A tyrosine on one of the target's helices lay within the site studied here, along with a tryptophan, a methionine, several arginines and many acidic residues. The target was a DUF3775 domain-containing protein from Alphaproteobacteria, and the binder was a nanobody of 114 residues. All structures and binding outcomes were estimated by computation, and none was measured.

Target sequence: MASLDIDPDKVCFVVARFRELEEEDLIEDPDAEEEDKPDLDHEEAFDELEDGEEELDPLREELTGFIEALPEDEQIEMVALAWLGRGDYDMEEWDDALEAAADQHNERTAGYLLGMPRLADFLEEGLVAFGLSCADFDENRI

Starting nanobody: QVQLVESGGGLVQVGGSLRLSCVVSGSISSRYIVGWYRQAPGKRREMVADIDSYGPGFYAGSVKGRFTISRDNAKKTSYLQMNNVKPEDTGVYYCRLMSSQSYWGQGTQVTVSS

Modelled complex:
């Protein structure tokens, strides 16, 4: 049976904070950045948001710092867990997912994770595959 | 509405190279990942690579070192450079855009001949 070494509470922390980040985006109107631009194609906004968005969002900065502070092995596991939850790998392929994530781990891992839409859903689905859930998670106990 | 159009597939000889393109059109959120997936006959669709706005991309172990994913944000286009292709690379290649929801292209056939 594959095993997950990262404490599930750390994964659940990311899940909870990322859902808050997603709610911020919805409250701020998901199309707001399109309206801040002249009458141009939406895909041009695409590059501009990446330059300053992390520095202006304290919640995203907190998540980035949390993930970057994790041991490399745990950062690698979180990537593999997200891929498992996406359905890119199944449980029989867990070691393959870990190997691919480990072989490619770099300083942008936190940015890659936090740039993944629906990361919280994918991490929760990954936990479910291990028989775990965030149902009992209390972020105040971390 | 978001649409993805793949192109660049075709016949390529073993050891050869091919470059796939995926053009994104329509209105999308500011944050998304582009992925390439493939499906051989009789097999499930498998991830090949994906890339966020910053790069570098992530790759399946079977293609790492041979394939390179990239994106040109100004052109709204993602590329999959396939080098040193093998017979097992044969299949239909799909572009996937992952945002608040997932979008898929129609696929482009790659056939590796010996």
């Amino acid at each position: 049976m594959a095993s997950l070494d990262i404490d599930p509470d750390k994964v659940c922390f990311v899940v909870a904070r990322f859902r808050e980040l997603e709610e911020e985006d919805l409250i701020e109107d998901p199309d707001a950045e399109e309206e801040d631009k002249p009458d141009l194609d939406h895909e041009e906004a695409f590059d501009e948001l990446e330059d300053g968005e992390e520095e202006l969002d304290p919640l995203r900065e907190e998540l980035t710092g949390f993930i970057e502070a994790l041991p490399e092995d745990e950062q690698i596991e979180m990537v593999a867990l997200a891929w498992l939850g996406r359905g890119d790998y199944d449980m029989e392929e867990w070691d393959d997912a870990l190997e691919a994530a480990a072989d490619q781990h770099n300083e942008r891992t936190a940015g890659y994770l936090l740039g993944m839409p629906r990361l919280a859903d994918f991490l929760e689905e990954g936990l479910v595959a291990f028989g775990l859930s965030c149902a009992d998670f209390d972020e105040n106990r971390i | 509405q978001v649409q993805l159009v793949e192109s660049g597939g075709g016949l390529v000889q073993v050891g050869g190279s091919l470059r796939l393109s995926c053009v994104v059109s329509g209105s999308i959120s500011s944050r998304y990942i582009v992925g390439w997936y493939r499906q051989a006959p009789g097999k499930r669709r498998e991830m090949v690579a994906d890339i966020d706005s910053y790069g570098p991309g992530f790759y399946a172990g079977s293609v790492k070192g041979r394939f390179t994913i990239s994106r040109d944000n100004a052109k709204k286009t993602s590329y999959l450079q396939m080098n040193n292709v093998k017979p097992e690379d044969t299949g239909v290649y799909y572009c996937r855009l992952m945002s608040s929801q997932s979008y898929w292209g129609q696929g482009t056939q790659v056939t590796v001949s010996s």

Residues were numbered sequentially along each chain, without an antibody numbering scheme. In the starting model, the target's Tyr112 was met by nanobody residues Ile33 of CDR1 and Asp50 and Phe58 of CDR2. The target's Arg86 formed a salt bridge with nanobody Asp50 and lay against Met98 of CDR3. Each round applied one or more swaps to the running best nanobody.

Round 1 put asparagine in place of Arg31, aspartate in place of Tyr54 and leucine in place of Ser100. The variant was predicted to bind worse. Arg31 of CDR1 had formed a salt bridge with the target's Asp25, and Tyr54 of CDR2 had rested against its Arg108. Both contacts vanished, while Leu100 of CDR3 only grazed the target, as serine had. Either loss could have contributed.

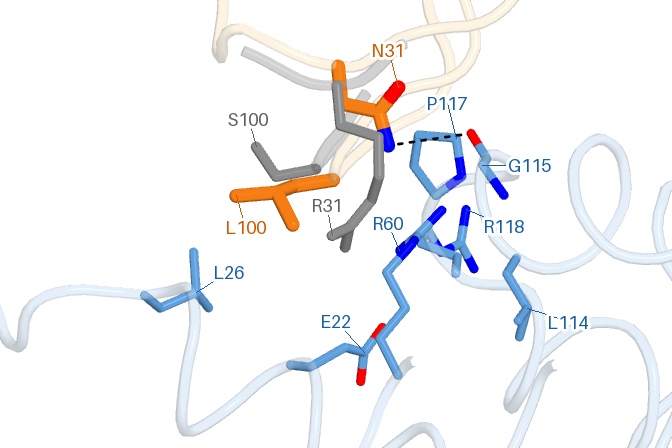
Asparagine in place of Arg31 and leucine in place of Ser100, with old side chains gray, new ones orange and target residues, including Arg60, Pro117 and Arg118, blue. In every panel, a dashed line is a polar contact in that particular model; the discussion ignores those that don't recur across predictions.

In round 2, aspartate in place of Ile33, serine in place of Asp50 and arginine in place of Ser53 were predicted to impair binding severely. The nanobody could no longer be placed reliably. Ile33 had covered the target's Tyr112 and Met116, and Asp50 had bonded to its Arg86 and Tyr112, whereas Ser53 had no lasting partner. Charging a hydrophobic contact and removing a salt bridge were both plausible causes.

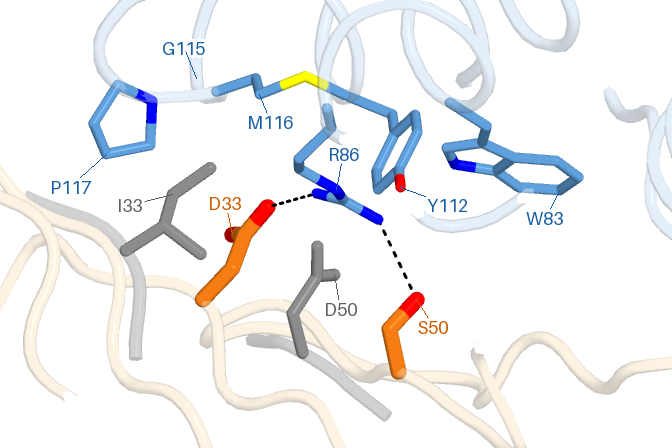
Aspartate in place of Ile33 and serine in place of Asp50, with target Arg86, Tyr112 and Met116.

Round 3 tested aspartate in place of Tyr59 in CDR2, which was computed to be unfavorable. The backbone hydrogen bond to the target's Gln104 survived, but the nanobody shifted, parting its Tyr54 from target Arg108 and its Lys64 from target Gln104. The position's own contact did not explain the decline.

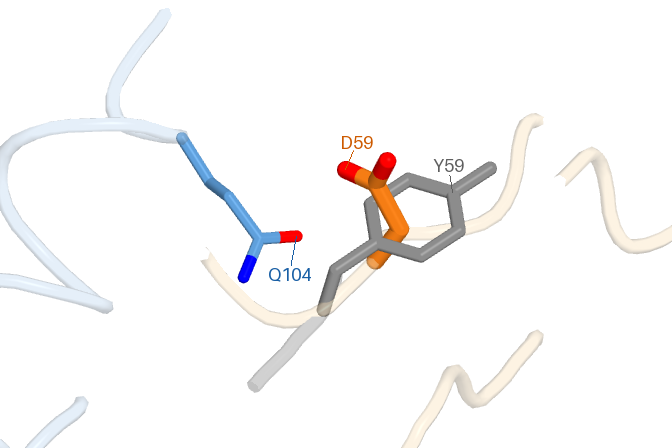
Aspartate in place of Tyr59, with target Gln104.

Round 4 combined glutamate in place of Asp52, leucine in place of Tyr54 and arginine in place of Tyr59, all in CDR2. Predicted binding was about the same, and the swaps were not kept. Positions 52 and 54 lost their salt bridge and packing with the target's Arg108, while Glu52 settled against target Tyr112 and Gly115. The new packing may have offset the losses.

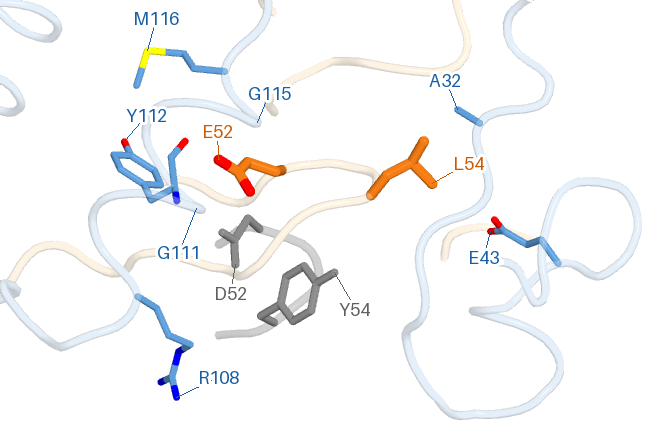
Glutamate in place of Asp52 and leucine in place of Tyr54, with target Arg108, Tyr112 and Gly115.

With serine in place of Met98, the round 5 variant was predicted to bind far more weakly. This CDR3 methionine had lain against the target's Arg86, and without it no dependable complex emerged. As the only swap, it pointed to a need for nonpolar bulk alongside that arginine, which a short, polar serine could not supply.

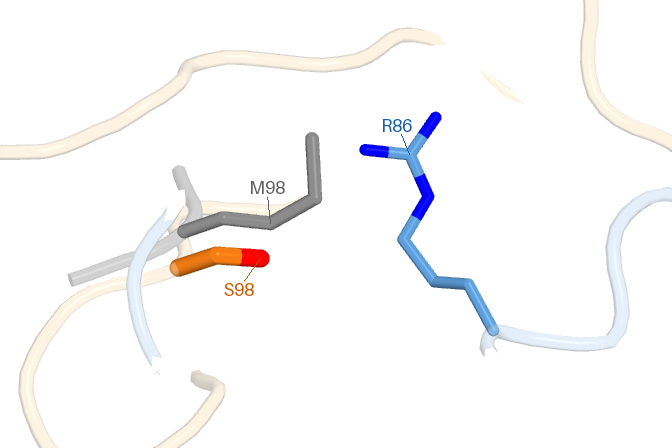
Serine in place of Met98, with target Arg86.

Round 6 introduced glutamate in place of Ser30, leucine in place of Ser53 and histidine in place of Pro56. Together they were expected to hurt badly, and the binding geometry became uncertain. Neither serine, in CDR1 or CDR2, had held a consistent contact, and Pro56 had only brushed the target's Asn106 and Arg108, so the old contacts left the result unexplained.

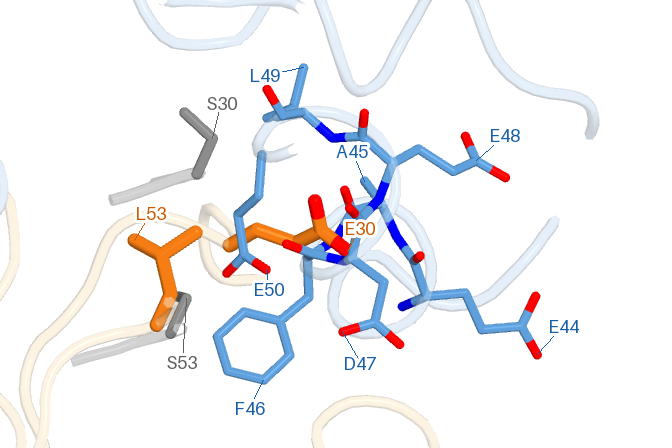
Glutamate in place of Ser30 and leucine in place of Ser53, laid onto the earlier design's pose, with target Glu44 through Glu50.

In round 7, proline in place of Tyr32, arginine in place of Gly55 and tyrosine in place of Ser100 were computed to be strongly unfavorable. No trustworthy arrangement was found. The Gly55 backbone had hydrogen-bonded to the target's Arg108, while the other two residues had merely skimmed its Pro117. Proline might have distorted CDR1, or the new arginine might have been repelled by target Arg108.

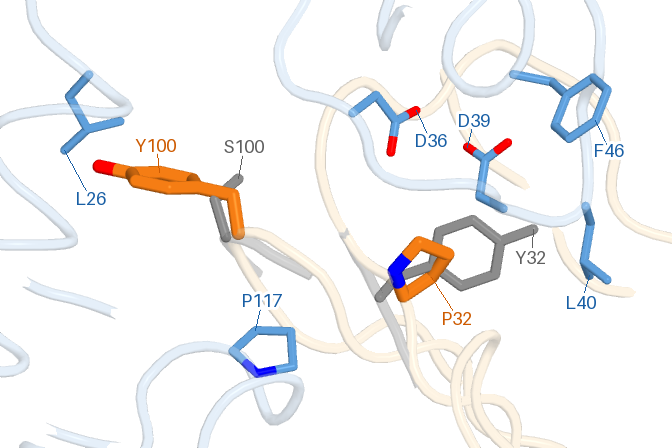
Tyrosine in place of Ser100 and proline in place of Tyr32, with target Leu26, Phe46 and Pro117.

Aspartate in place of Ser27, in round 8, left predicted binding essentially unchanged and was not retained. Neither side chain at this CDR1 position engaged the target consistently, so the added charge apparently had nothing to pair with.

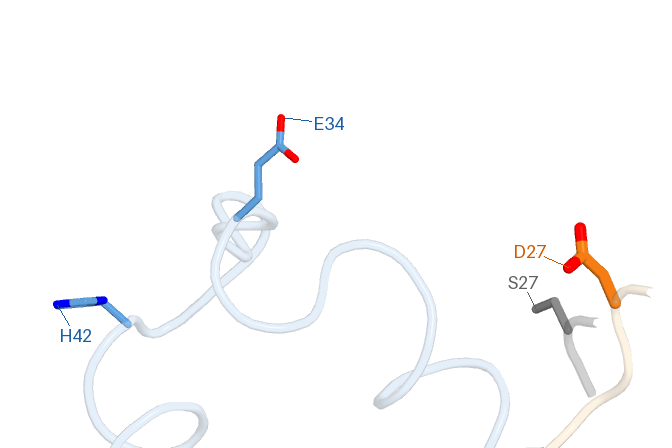
Aspartate in place of Ser27, with target Glu34 and His42.

Round 9 put asparagine in place of Tyr32, asparagine in place of Asp52 and arginine in place of Phe58. The variant was predicted to bind far worse and could not be positioned with confidence. Phe58 had nestled among the target's Trp83, Gln104 and Tyr112, a largely aromatic surface that may have accommodated a charge poorly. Position 52 also lost the charge that had paired with target Arg108.

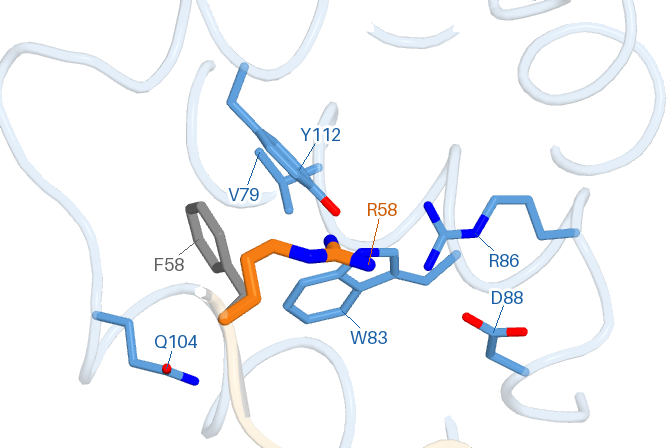
Arginine in place of Phe58, laid onto the earlier design's pose, with target Trp83, Arg86, Gln104 and Tyr112.

Round 10 tested aspartate in place of Ser102 in CDR3, which was predicted to improve binding greatly. The serine had lacked a stable partner, whereas aspartate formed a salt bridge with the target's Arg118. The backbone of nanobody Ser99 gained a hydrogen bond to the same arginine, suggesting that the charge pair helped anchor the loop. This variant replaced the starting design as the running best.

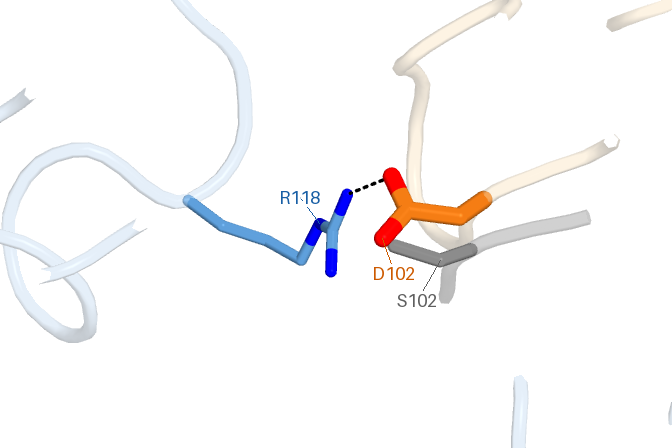
Aspartate in place of Ser102, with target Arg118.

In round 11, isoleucine in place of Phe58 was expected to hurt. It still touched the target's Trp83, Gln104 and Tyr112, but the nanobody moved, and its Tyr54 left target Arg108. New hydrogen bonds to the target's backbone elsewhere did not compensate. The shorter, branched side chain probably fitted this surface less well.

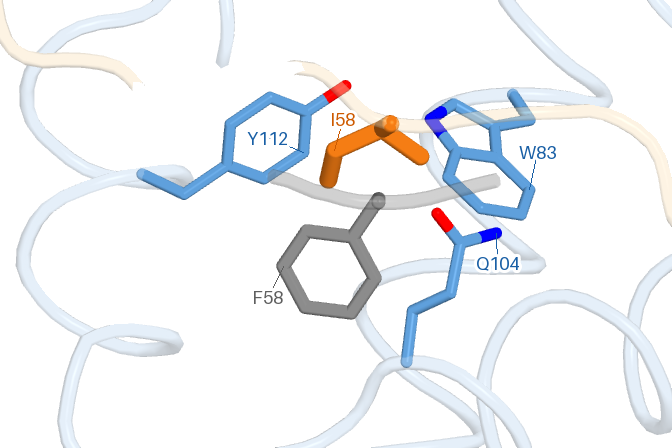
Isoleucine in place of Phe58, with target Trp83, Gln104 and Tyr112.

Round 12 brought phenylalanine in place of Ile28, leucine in place of Gly55 and arginine in place of Ser100. This design was predicted to bind more weakly. Phe28 of CDR1 found no lasting contact, and Arg100 reached the target's Leu26. Leu55 exchanged a backbone hydrogen bond to target Arg108 for packing, while nanobody Asp52 and Tyr54 lost their hold on that arginine. The disturbance of CDR2 may have outweighed the new contacts.

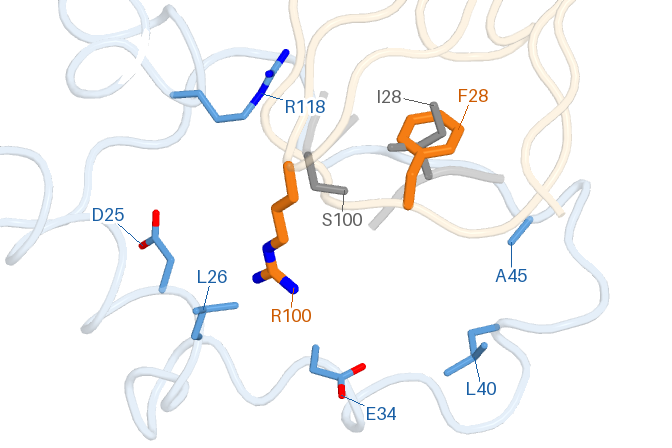
Arginine in place of Ser100 and phenylalanine in place of Ile28, with target Asp25, Leu26 and Arg118.

Threonine in place of Gln101 was computed to be neutral in round 13 and was not kept. Although the nanobody shifted, both residues at this CDR3 position made only glancing contact with the target's Arg118.

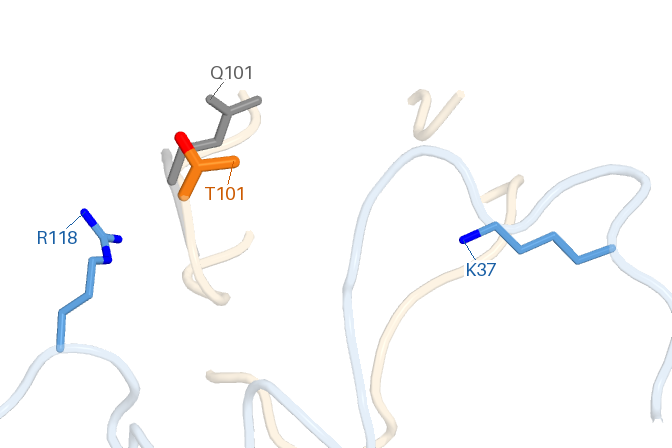
Threonine in place of Gln101, with target Lys37 and Arg118.

Round 14 combined methionine in place of Ile33, leucine in place of Pro56 and arginine in place of Ser100. The variant was predicted to bind more tightly and became the running best. Ile33 had by then packed only against the target's Met116, whereas methionine also reached its Tyr112. Leu56 extended proline's contact with target Arg108 to Gly111 and Tyr112. Arg100 lay against target Leu26 and formed a salt bridge with target Glu33, although nanobody Asp52 and Tyr54 again lost their Arg108 contacts. Fuller coverage of the tyrosine and the new charge pair were both plausible contributors, but no swap was isolated.

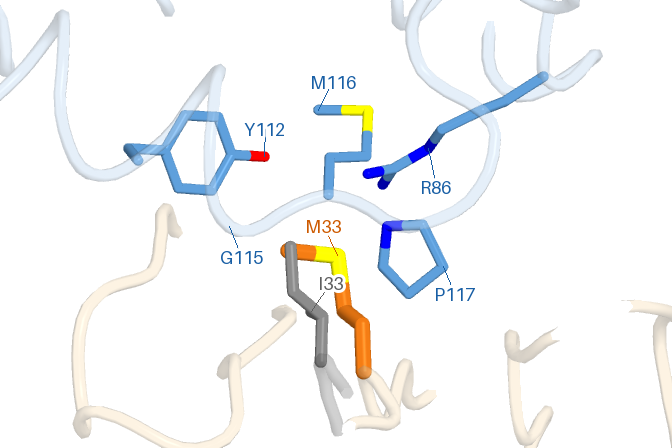
Methionine in place of Ile33, with target Tyr112, Met116 and Pro117.

In round 15, leucine in place of Asp50, serine in place of Phe58 and valine in place of Arg100 were predicted to impair binding sharply. No reliable binding mode remained. Leucine could not reproduce aspartate's bonds to the target's Arg86 and Tyr112, serine lacked the bulk to cover its Trp83, and valine had no charge for its Glu33. The share of each loss was unresolved.

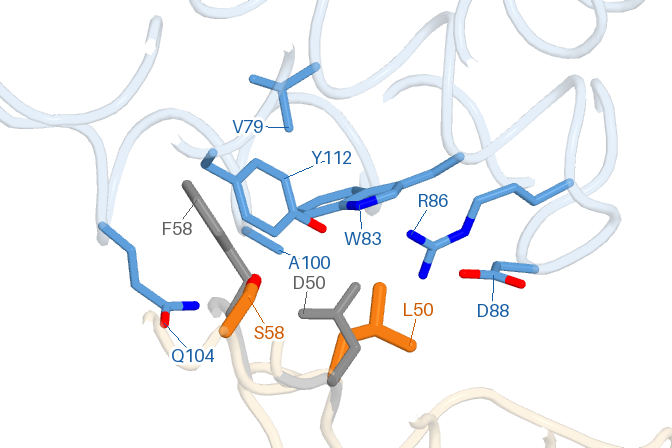
Serine in place of Phe58 and leucine in place of Asp50, laid onto the earlier design's pose, with target Trp83, Arg86 and Tyr112.

Round 16 introduced asparagine in place of Tyr32, methionine in place of Phe58 and glutamine in place of Tyr59. The set was expected to help and was carried forward. Asn32 stayed at the fringe, Met58 still met the target's Trp83, Gln104 and Tyr112, and Gln59 kept the backbone hydrogen bond to that glutamine. These local contacts explained little. The benefit may have come from a shift that let nanobody Ser29 and Ser99 hydrogen-bond to target Glu33 and brought Met33 against target Pro117.

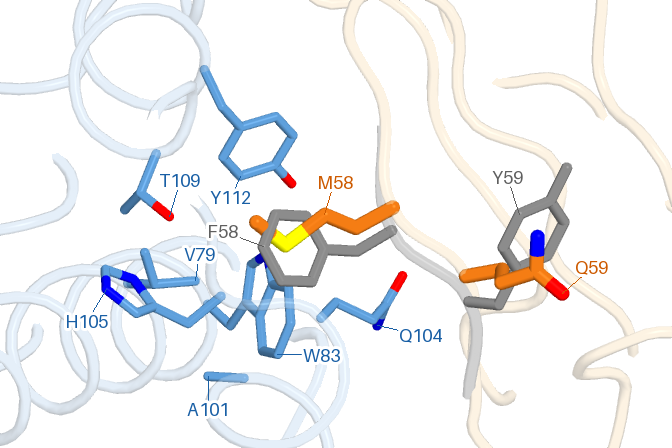
Methionine in place of Phe58 and glutamine in place of Tyr59, with target Trp83, Gln104 and Tyr112.

Round 17 put isoleucine in place of Met33, aspartate in place of Leu56 and arginine in place of Gln101. The combination was computed to be unfavorable. Position 33 lost the target's Tyr112, Arg101 scarcely met its Arg118, and the hydrogen bonds from nanobody Ser29 and Ser99 to target Glu33 disappeared. Asp56 gained a salt bridge with target Arg108, apparently too little to make up the difference.

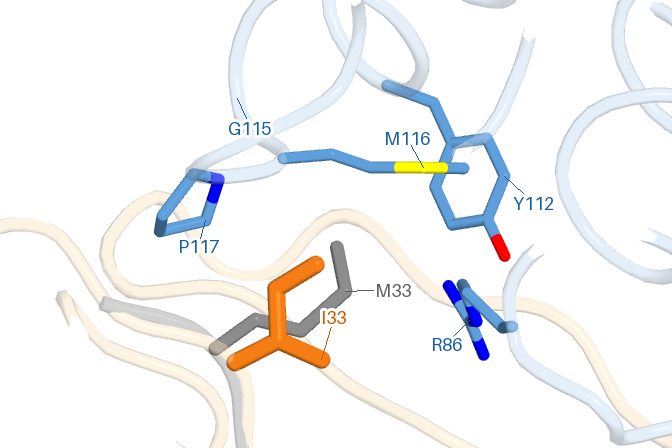
Isoleucine in place of Met33, with target Tyr112, Met116 and Pro117.

The best design overall was that of round 16, which was predicted to bind far better than the starting nanobody. It carried Asp102 from round 10, Met33, Leu56 and Arg100 from round 14, and Asn32, Met58 and Gln59 from round 16. Its interface was modelled with confidence.

Final nanobody: QVQLVESGGGLVQVGGSLRLSCVVSGSISSRNMVGWYRQAPGKRREMVADIDSYGLGMQAGSVKGRFTISRDNAKKTSYLQMNNVKPEDTGVYYCRLMSRQDYWGQGTQVTVSS

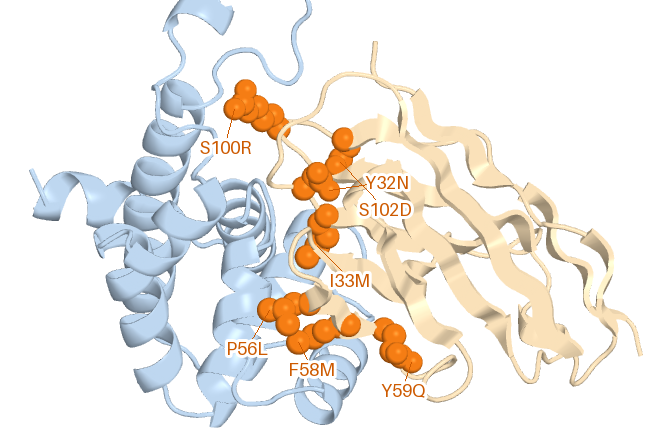
The whole final complex, with the target pale blue, the nanobody pale orange and side chains that differ from the start as orange spheres.

Taken together, the predictions favored a binder that surrounded the target's Tyr112 with nonpolar side chains: methionine at position 33, also covering target Met116 and Pro117, leucine at 56, and methionine or phenylalanine at 58, against target Trp83. Most of these preferences came from combined swaps. Single swaps gave firmer support to methionine at 98, against target Arg86, and aspartate at 102, paired with target Arg118. The favored design also kept Asp50 for the target's Arg86 and Tyr112, offered Arg31 and Arg100 to its acidic residues, and met its Asp88 and Glu93 with framework Tyr37 and Arg44. A salt bridge to target Arg108 appeared dispensable.

On the binder, the predictions disfavored serine at 98, isoleucine at 58 and aspartate at 59. With less certainty about the individual swaps, they also weighed against charge at 33 or 58, bulky residues in place of Gly55, and removal of Arg31 or Asp50.